# Nanobody design against a Treponema PIN domain nuclease

The target is a PIN domain nuclease from Treponema sp.

Target sequence: MIFVLDASAAFEVAFNRPRADKYRTLLMEADKIIAPHFYINEVSNVLSKYVRGGYINEQNAQLTLALMLQYVDEYEDSGENAVESLHEAIHLNHPAYDMYYFTLARRNAATLLTEDTALAQLAKEQGVFLA

Starting nanobody, numbered sequentially along the chain: QVQLVETGGGLVQAGGSLRLSCAASGNTSGIFIMGWYRQAPGKQRELVAAIARIGKTVYADSVQGRFTISRDNAKNAVYLQMNSLTPEDTAVYFCNALLGSKGPGREIYDYWGQGTQVTVSS

Here is the predicted structure of the unmutated complex.
């Protein structure tokens, strides 16, 4: 089974939050875990906020980033689905950067892993597999 | 509170092997990363290897292919198998653990062991 990993679900696992066991089981049993390159940007942004807020020091944030990048087996080039993602963002009235996860999941018949309730609801309505 | 206890250090000849162990005790349920750092005399402490709760690993370039980190979730333990040791591996090796807050806070805590000496002779 192929999974598309959203940063929100990745942080659920990484920080051992309440739904971590669910995602951990899925990630460990997966045939392949993919994400758009934007996943890296999102993970970096969240960790930067943690450092600036005083919740984690810089060294530990860098280690956490390095390990979270290892969650994904293959990163997909956003240029390949950019037109489709823009189209869906316009017609589904949703932020374009979330549509890179959505369209990547649809193109690969993959299951989307996300804690974003708006993205999850949209995926359900559009027939994209959810965990 | 988490206590980390390292074992397995010692003196070994170049080309030899050692296995370091680190056992975690206390409130260990929040641990999401465990790892090993080392500090040689006159140098800054550096990452050697780390392992995430889902089993993903990272290694310093200098130890890649020679060292293997592993974990035993039932024992709350992490291990470092060190093969093909050279005198440049001589250092105090520290176990480290990162814990996330289970409550509404966002704090990430880190804990360190006291360290174990590894000495590789020519």
């Amino acid at each position: 089974m192929i999974f598309v990993l959203d940063a929100s679900a990745a942080f659920e696992v990484a920080f051992n939050r309440p739904r971590a066991d669910k995602y951990r089981t899925l990630l460990m049993e997966a045939d392949k875990i993919i994400a758009p390159h934007f996943y890296i940007n999102e993970v970096s942004n969240v960790l930067s906020k943690y450092v600036r807020g005083g919740y984690i020091n810089e060294q530990n944030a860098q280690l956490t980033l390095a390990l979270m990048l290892q969650y994904v087996d293959e990163y997909e080039d956003s240029g390949e689905n950019a037109v489709e993602s823009l189209h869906e963002a316009i017609h589904l009235n949703h932020p374009a950067y979330d549509m890179y996860y959505f369209t990547l999941a649809r193109r690969n018949a993959a299951t989307l892993l996300t804690e974003d309730t708006a993205l999850a609801q949209l995926a359900k309505e559009q027939g994209v597999f959810l965990a | 509170q988490v206590q980390l206890v390292e074992t397995g250090g010692g003196l070994v000849q170049a080309g030899g092997s050692l296995r370091l162990s680190c056992a975690a005790s206390g409130n260990t349920s929040g641990i999401f990363i465990m790892g090993w750092y080392r500090q040689a005399p006159g140098k800054q402490r550096e990452l050697v290897a780390a392992i995430a709760r889902i089993g993903k690993t990272v290694y310093a370039d200098s130890v890649q292919g020679r060292f293997t980190i592993s974990r035993d979730n039932a024992k709350n333990a992490v291990y470092l198998q060190m093969n093909s040791l050279t005198p440049e591996d001589t250092a105090v090796y520290f176990c480290n653990a990162l814990l996330g807050s289970k409550g509404p806070g966002r704090e990430i805590y880190d804990y360190w062991g006291q360290g174990t000496q590894v000495t590789v002779s020519s």

All structures and binding outcomes here come from prediction, and none has been measured.

## Ile54 to Ala, Lys56 to Val

The first mutant changes Ile54 to Ala and Lys56 to Val in CDR2, and is predicted to bind far more weakly than the starting design. In that design, Ile54 lies against the target's Arg24 and Tyr71, and Lys56 against its Gln70. The mutant has no reliable modelled pose. Shortening both side chains may remove too much contact, but their effects cannot be separated. The starting design remains the template, the best design so far and the basis for the next mutant.

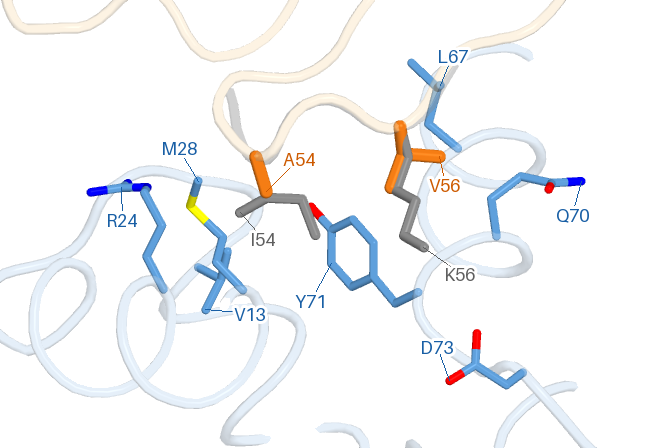
Ile54 to Ala and Lys56 to Val, overlaid on the earlier pose near target Arg24, Gln70 and Tyr71, with old side chains gray, new ones orange and target residues blue. Only one of the repeated predictions is pictured each time, with dashes for its possible hydrogen bonds; the description keeps to bonds found in a majority of the models.

## Thr57 to Leu

Changing Thr57 to Leu in CDR2 leaves predicted affinity about the same. The threonine only grazes the target's Leu67 and Gln70. The leucine hydrogen-bonds to Gln70 through its backbone, which needs no particular side chain, while framework Leu47 loses contact with target Leu63. The template keeps Thr57.

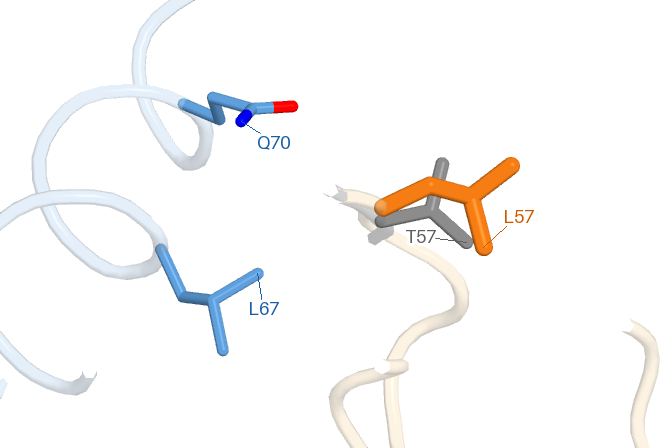
Thr57 to Leu, beside target Leu67 and Gln70.

## Ile54 to Leu

With Ile54 changed to Leu, the nanobody is predicted to bind worse. Leucine keeps the contacts with target Arg24 and Tyr71 and adds Val13 and Met28. However, the binder's Ile33 leaves target Thr64, and its Leu47 leaves Leu63. The different branching may seat CDR2 less well despite the wider reach, and Ile54 stays.

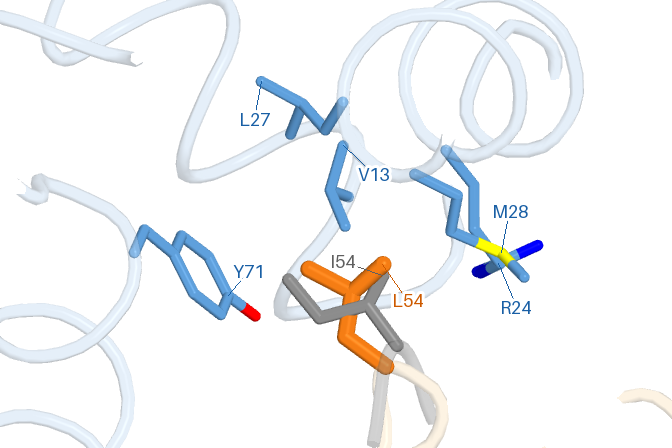
Ile54 to Leu, among target Val13, Arg24, Leu27, Met28 and Tyr71.

## Ile33 to Arg, Arg106 to Phe, Asp110 to Asn

Ile33 to Arg in CDR1, with Arg106 to Phe and Asp110 to Asn in CDR3, sharply decreases predicted affinity. In the template, Ile33 sits on the target's Leu63, Thr64 and Leu67, Arg106 rests on its Tyr50 and Tyr55, and Asp110 hydrogen-bonds to its Asn60. No convincing complex emerges for the mutant. A charge on the leucine patch is a plausible cause, though not an isolated one. All three substitutions are dropped.

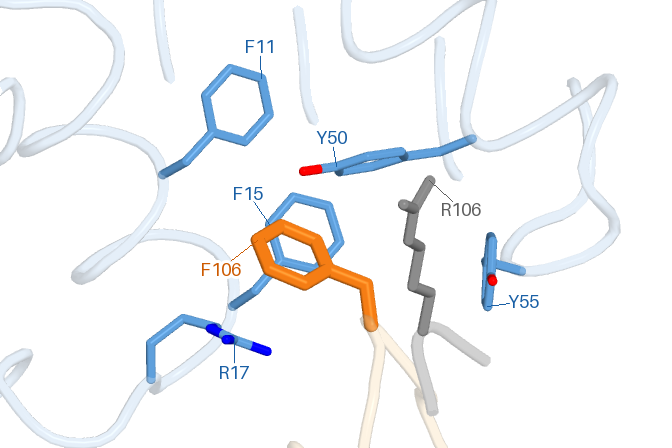
Arg106 to Phe, near target Phe15, Tyr50 and Tyr55.

## Ile108 to Val

The mutant with Ile108 changed to Val in CDR3 is predicted to bind about as well as the template. Both residues touch target Phe15 and Ile56 and share a backbone hydrogen bond with target Tyr55, so the extra carbon of isoleucine seems dispensable. A new salt bridge from the binder's Lys56 to target Asp73 brings no evident benefit. Ile108 is retained.

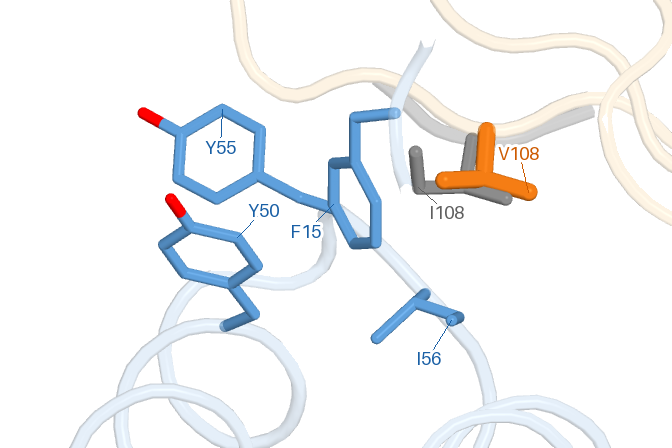
Ile108 to Val, with target Phe15, Tyr50, Tyr55 and Ile56.

## Ile33 to Leu

Predicted affinity hardly moves when Ile33 becomes Leu. The leucine still covers target Leu63 and Leu67 but misses Thr64, and the binder's Val58 trades target Ala66 for Leu63. Either aliphatic side chain appears to suit this hydrophobic stretch of helix. The template is unchanged.

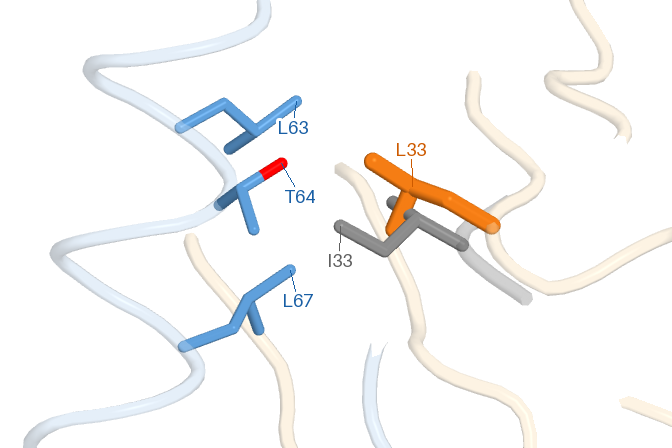
Ile33 to Leu, against target Leu63, Thr64 and Leu67.

## Ala52 to Ile

Substituting Ala52 to Ile in CDR2 gives a mutant predicted to bind more weakly. Alanine touches target Leu67, and isoleucine reaches Tyr71 as well, but the binder's Arg106 comes away from target Tyr50. The bulky, branched side chain may fit awkwardly enough to disturb distant contacts. It is not carried forward.

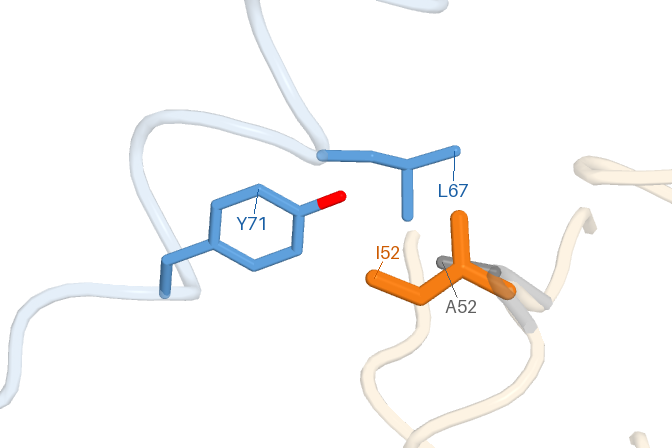
Ala52 to Ile, next to target Leu67 and Tyr71.

## Arg53 to Ser, Pro104 to Thr

Predicted affinity increases with Arg53 to Ser in CDR2 and Pro104 to Thr in CDR3. Arg53 lies against target Asn16 and Arg24, bringing two positive charges close together. Serine removes that repulsion and hydrogen-bonds to Arg24, while the binder's Lys56 gains a salt bridge to target Asp73. Neither residue at position 104 makes lasting contact, so the serine is the likelier cause, although an effect on CDR3 shape cannot be excluded. This mutant becomes the template.

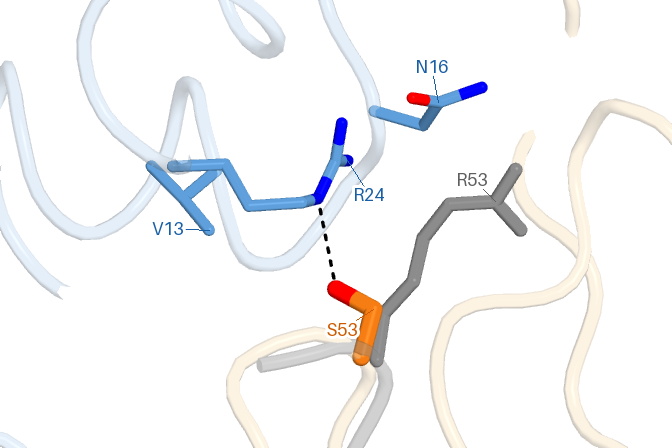
Arg53 to Ser, facing target Val13, Asn16 and Arg24.

## Ala52 to Asp, Gly100 to Met, Ser101 to Gly

Combining Ala52 to Asp with the CDR3 substitutions Gly100 to Met and Ser101 to Gly yields a nanobody predicted to bind more tightly. Asp52 keeps alanine's contact with target Leu67 and adds a hydrogen bond to Tyr71, which isoleucine's side chain could not offer. Met100 settles against target Phe15, which the glycine only brushed, and position 101 gives up its own faint contact there.

Elsewhere, the binder's Ile31 and Thr57 gain backbone hydrogen bonds to target Asn16 and Gln70. Its Ile54 exchanges target Leu27 for Val13, Leu47 leaves Leu63, and Ser53 no longer packs against Arg24. No single substitution can take the credit, and all three enter the template.

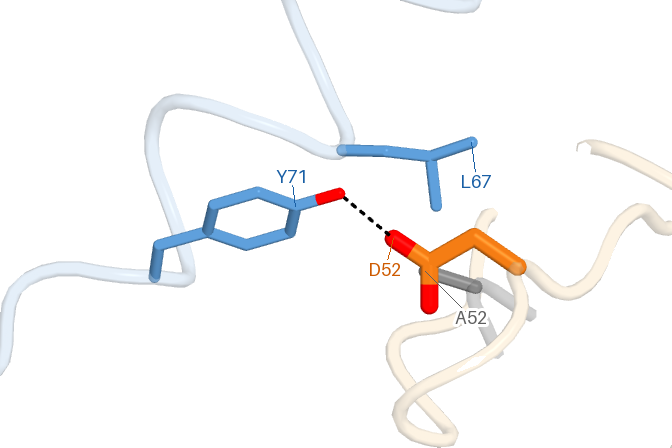
Ala52 to Asp, beside target Leu67 and Tyr71.

## Gly30 to Asn, Ile31 to Tyr

Gly30 to Asn and Ile31 to Tyr, both in CDR1, make little difference to predicted affinity. Position 30 skims target Asn16 before and after, while Tyr31 loses the backbone hydrogen bond that Ile31 makes to it. This edge of the interface seems to contribute little, and neither substitution is kept.

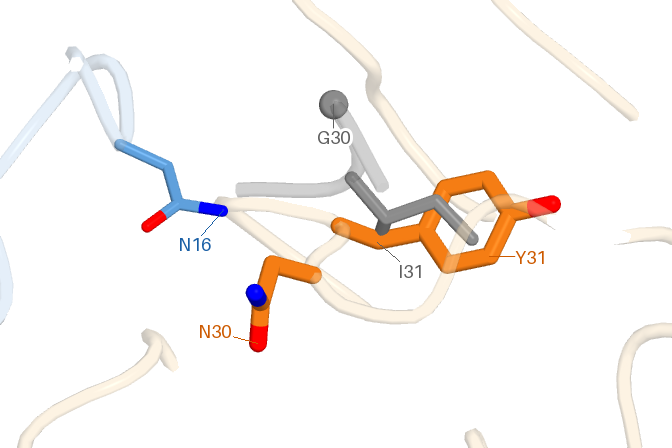
Gly30 to Asn and Ile31 to Tyr near target Asn16, with the old binder overlaid on the new pose.

## Arg106 to Gly

When Arg106 becomes Gly, the nanobody is predicted to bind much as before. The arginine rests on target Tyr55, whereas glycine scarcely reaches Tyr50 or Tyr55. The binder's neighboring Glu107 moves onto Tyr55 and may compensate. The arginine looks nonessential but stays in the template.

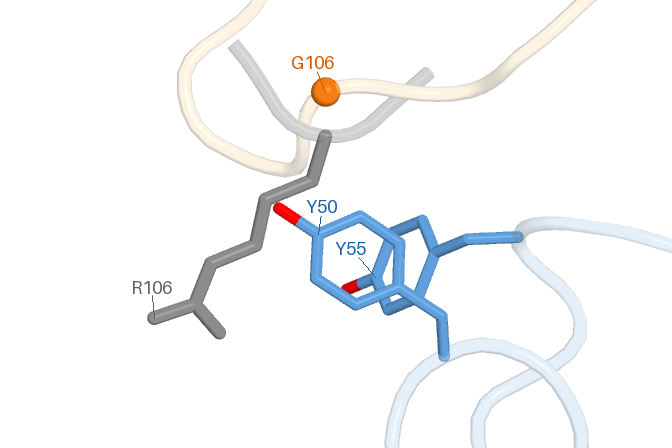
Arg106 to Gly, near target Tyr50 and Tyr55.

## Ser29 to Asn, Ala50 to Lys, Asp52 to Leu

The mutant carrying Ser29 to Asn in CDR1, plus Ala50 to Lys and Asp52 to Leu in CDR2, is predicted to bind far worse. In the template, Ser29 makes a backbone hydrogen bond to target Asn16, Ala50 touches Leu63, and Asp52 engages Leu67 and Tyr71. The mutant cannot be placed with confidence. Lysine may force a long, charged chain against Leu63, and leucine cannot keep the side-chain hydrogen bond to Tyr71, but either explanation is an inference. The template stands.

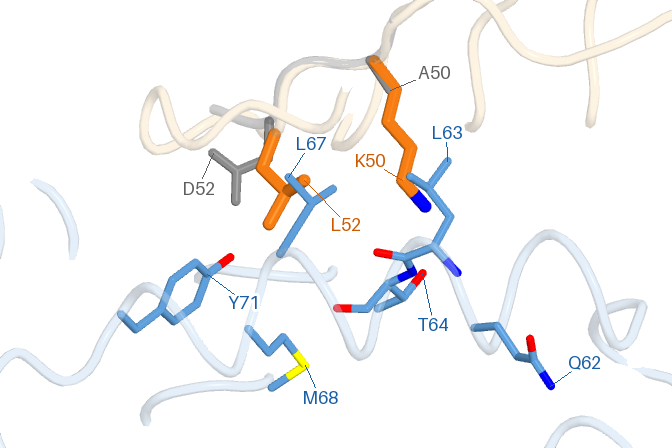
Ala50 to Lys and Asp52 to Leu, overlaid on the earlier pose near target Leu63, Leu67 and Tyr71.

## Met100 to Trp

Met100 to Trp leaves predicted affinity essentially level. Tryptophan preserves the contact with target Phe15 and extends to Arg17 and Tyr50, while the binder's Glu107 picks up Tyr55. The site evidently has room for a large ring, but the contacts do not explain why it brings no gain. Met100 remains.

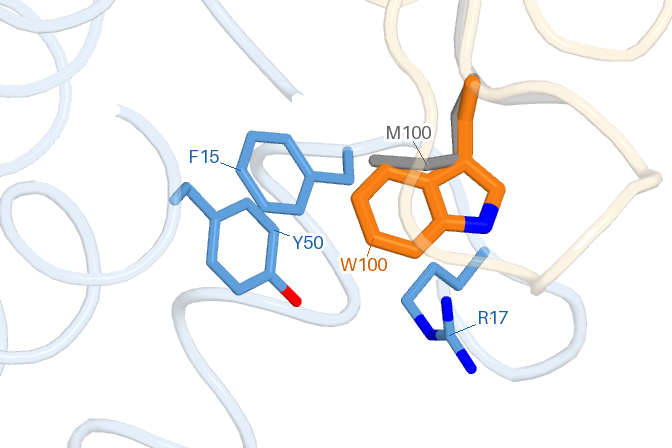
Met100 to Trp, with target Phe15, Arg17 and Tyr50.

## Leu98 to Ala

Trimming Leu98 to Ala in CDR3 increases predicted affinity. Leucine presses on the target's polar Asn60, which alanine hardly touches. The binder's Phe32 now reaches target Ile56, framework Tyr37 hydrogen-bonds to Gln59, and Ile54 regains Leu27. In exchange, Ser29 loses its backbone bond to target Asn16, and Ile108 leaves Phe15 and Ile56. Removing bulk probably lets the nanobody settle more favorably, and this mutant is the new template.

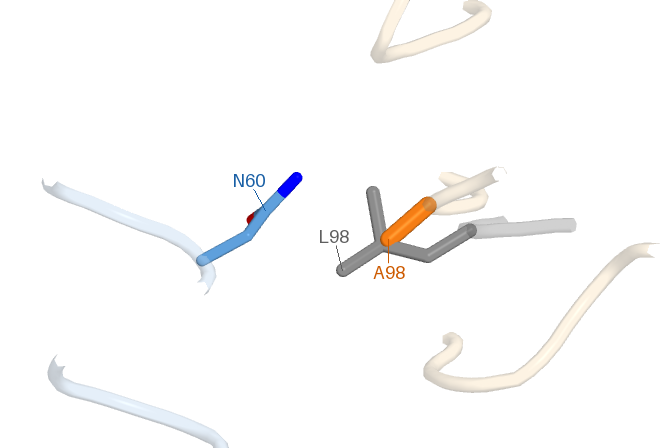
Leu98 to Ala, opposite target Asn60.

## Ser29 to Gly, Phe32 to His, Asp52 to Asn

With Ser29 to Gly and Phe32 to His in CDR1 and Asp52 to Asn in CDR2, predicted affinity decreases greatly. Position 29 loses its slight contact with target Asn16. Phe32 covers target Ala14, Phe15 and Ile56, but the more polar histidine keeps only Ala14. Asn52 merely grazes Leu67 and Tyr71, without aspartate's hydrogen bond.

The pose shifts, parting the binder's Ile31, Ile54 and Lys56 from target Asn16, Val13 and Tyr71, respectively. New contacts from Val58, Gly105 and Arg106 to target Ala66, Arg17 and Tyr50 do not compensate. The changes at 32 and 52 are the likeliest causes, though neither is tested alone. None of the three is adopted.

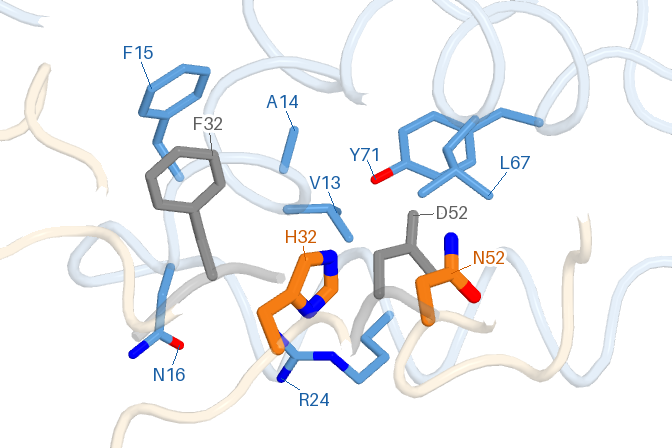
Phe32 to His and Asp52 to Asn, with target Ala14, Phe15, Leu67 and Tyr71.

## The final design

The best design is the template carrying Ala52 to Asp, Arg53 to Ser, Leu98 to Ala, Gly100 to Met, Ser101 to Gly and Pro104 to Thr. It has a confidently modelled interface and is predicted to bind far more tightly than the starting nanobody.

Final sequence: QVQLVETGGGLVQAGGSLRLSCAASGNTSGIFIMGWYRQAPGKQRELVAAIDSIGKTVYADSVQGRFTISRDNAKNAVYLQMNSLTPEDTAVYFCNAALMGKGTGREIYDYWGQGTQVTVSS

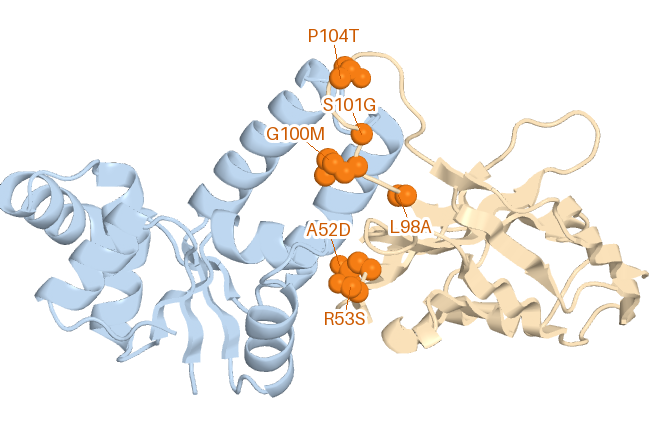
The final complex, with the target pale blue, the binder pale orange and side chains that differ from the start as orange spheres.

## What the target wants from a binder

The predictions favor nonpolar cover for two target patches. Leu63 and Leu67 take the binder's Ile33 (or leucine), Ala50 and Val58. The patch around Phe15 and Ile56 takes Phe32 and Met100, with tryptophan tolerated at 100 in an earlier template.

In CDR2, the favored combination is Asp52 bonding to target Tyr71, a small neutral Ser53 bonding to Arg24, and Ile54 nestled among Val13, Arg24, Leu27, Met28 and Tyr71. Lys56 lies along target Gln70 and Tyr71. In CDR3, a small residue is preferred at 98. In the final model, the Gly101 backbone pairs with target Tyr55, Tyr109 lies along the loop from Gly54 to Asn57, and Asp110 bonds to Asn57 and Asn60. Framework Tyr37 adds a bond to target Gln59.

The predictions argue against isoleucine at binder position 52 and leucine at 54, even though both touch more of the target. On the evidence of combined substitutions, they also disfavor a positive charge facing target Arg24, long charged side chains at binder positions 33 and 50, shortening 54 and 56 together, and giving up Phe32 along with Asp52.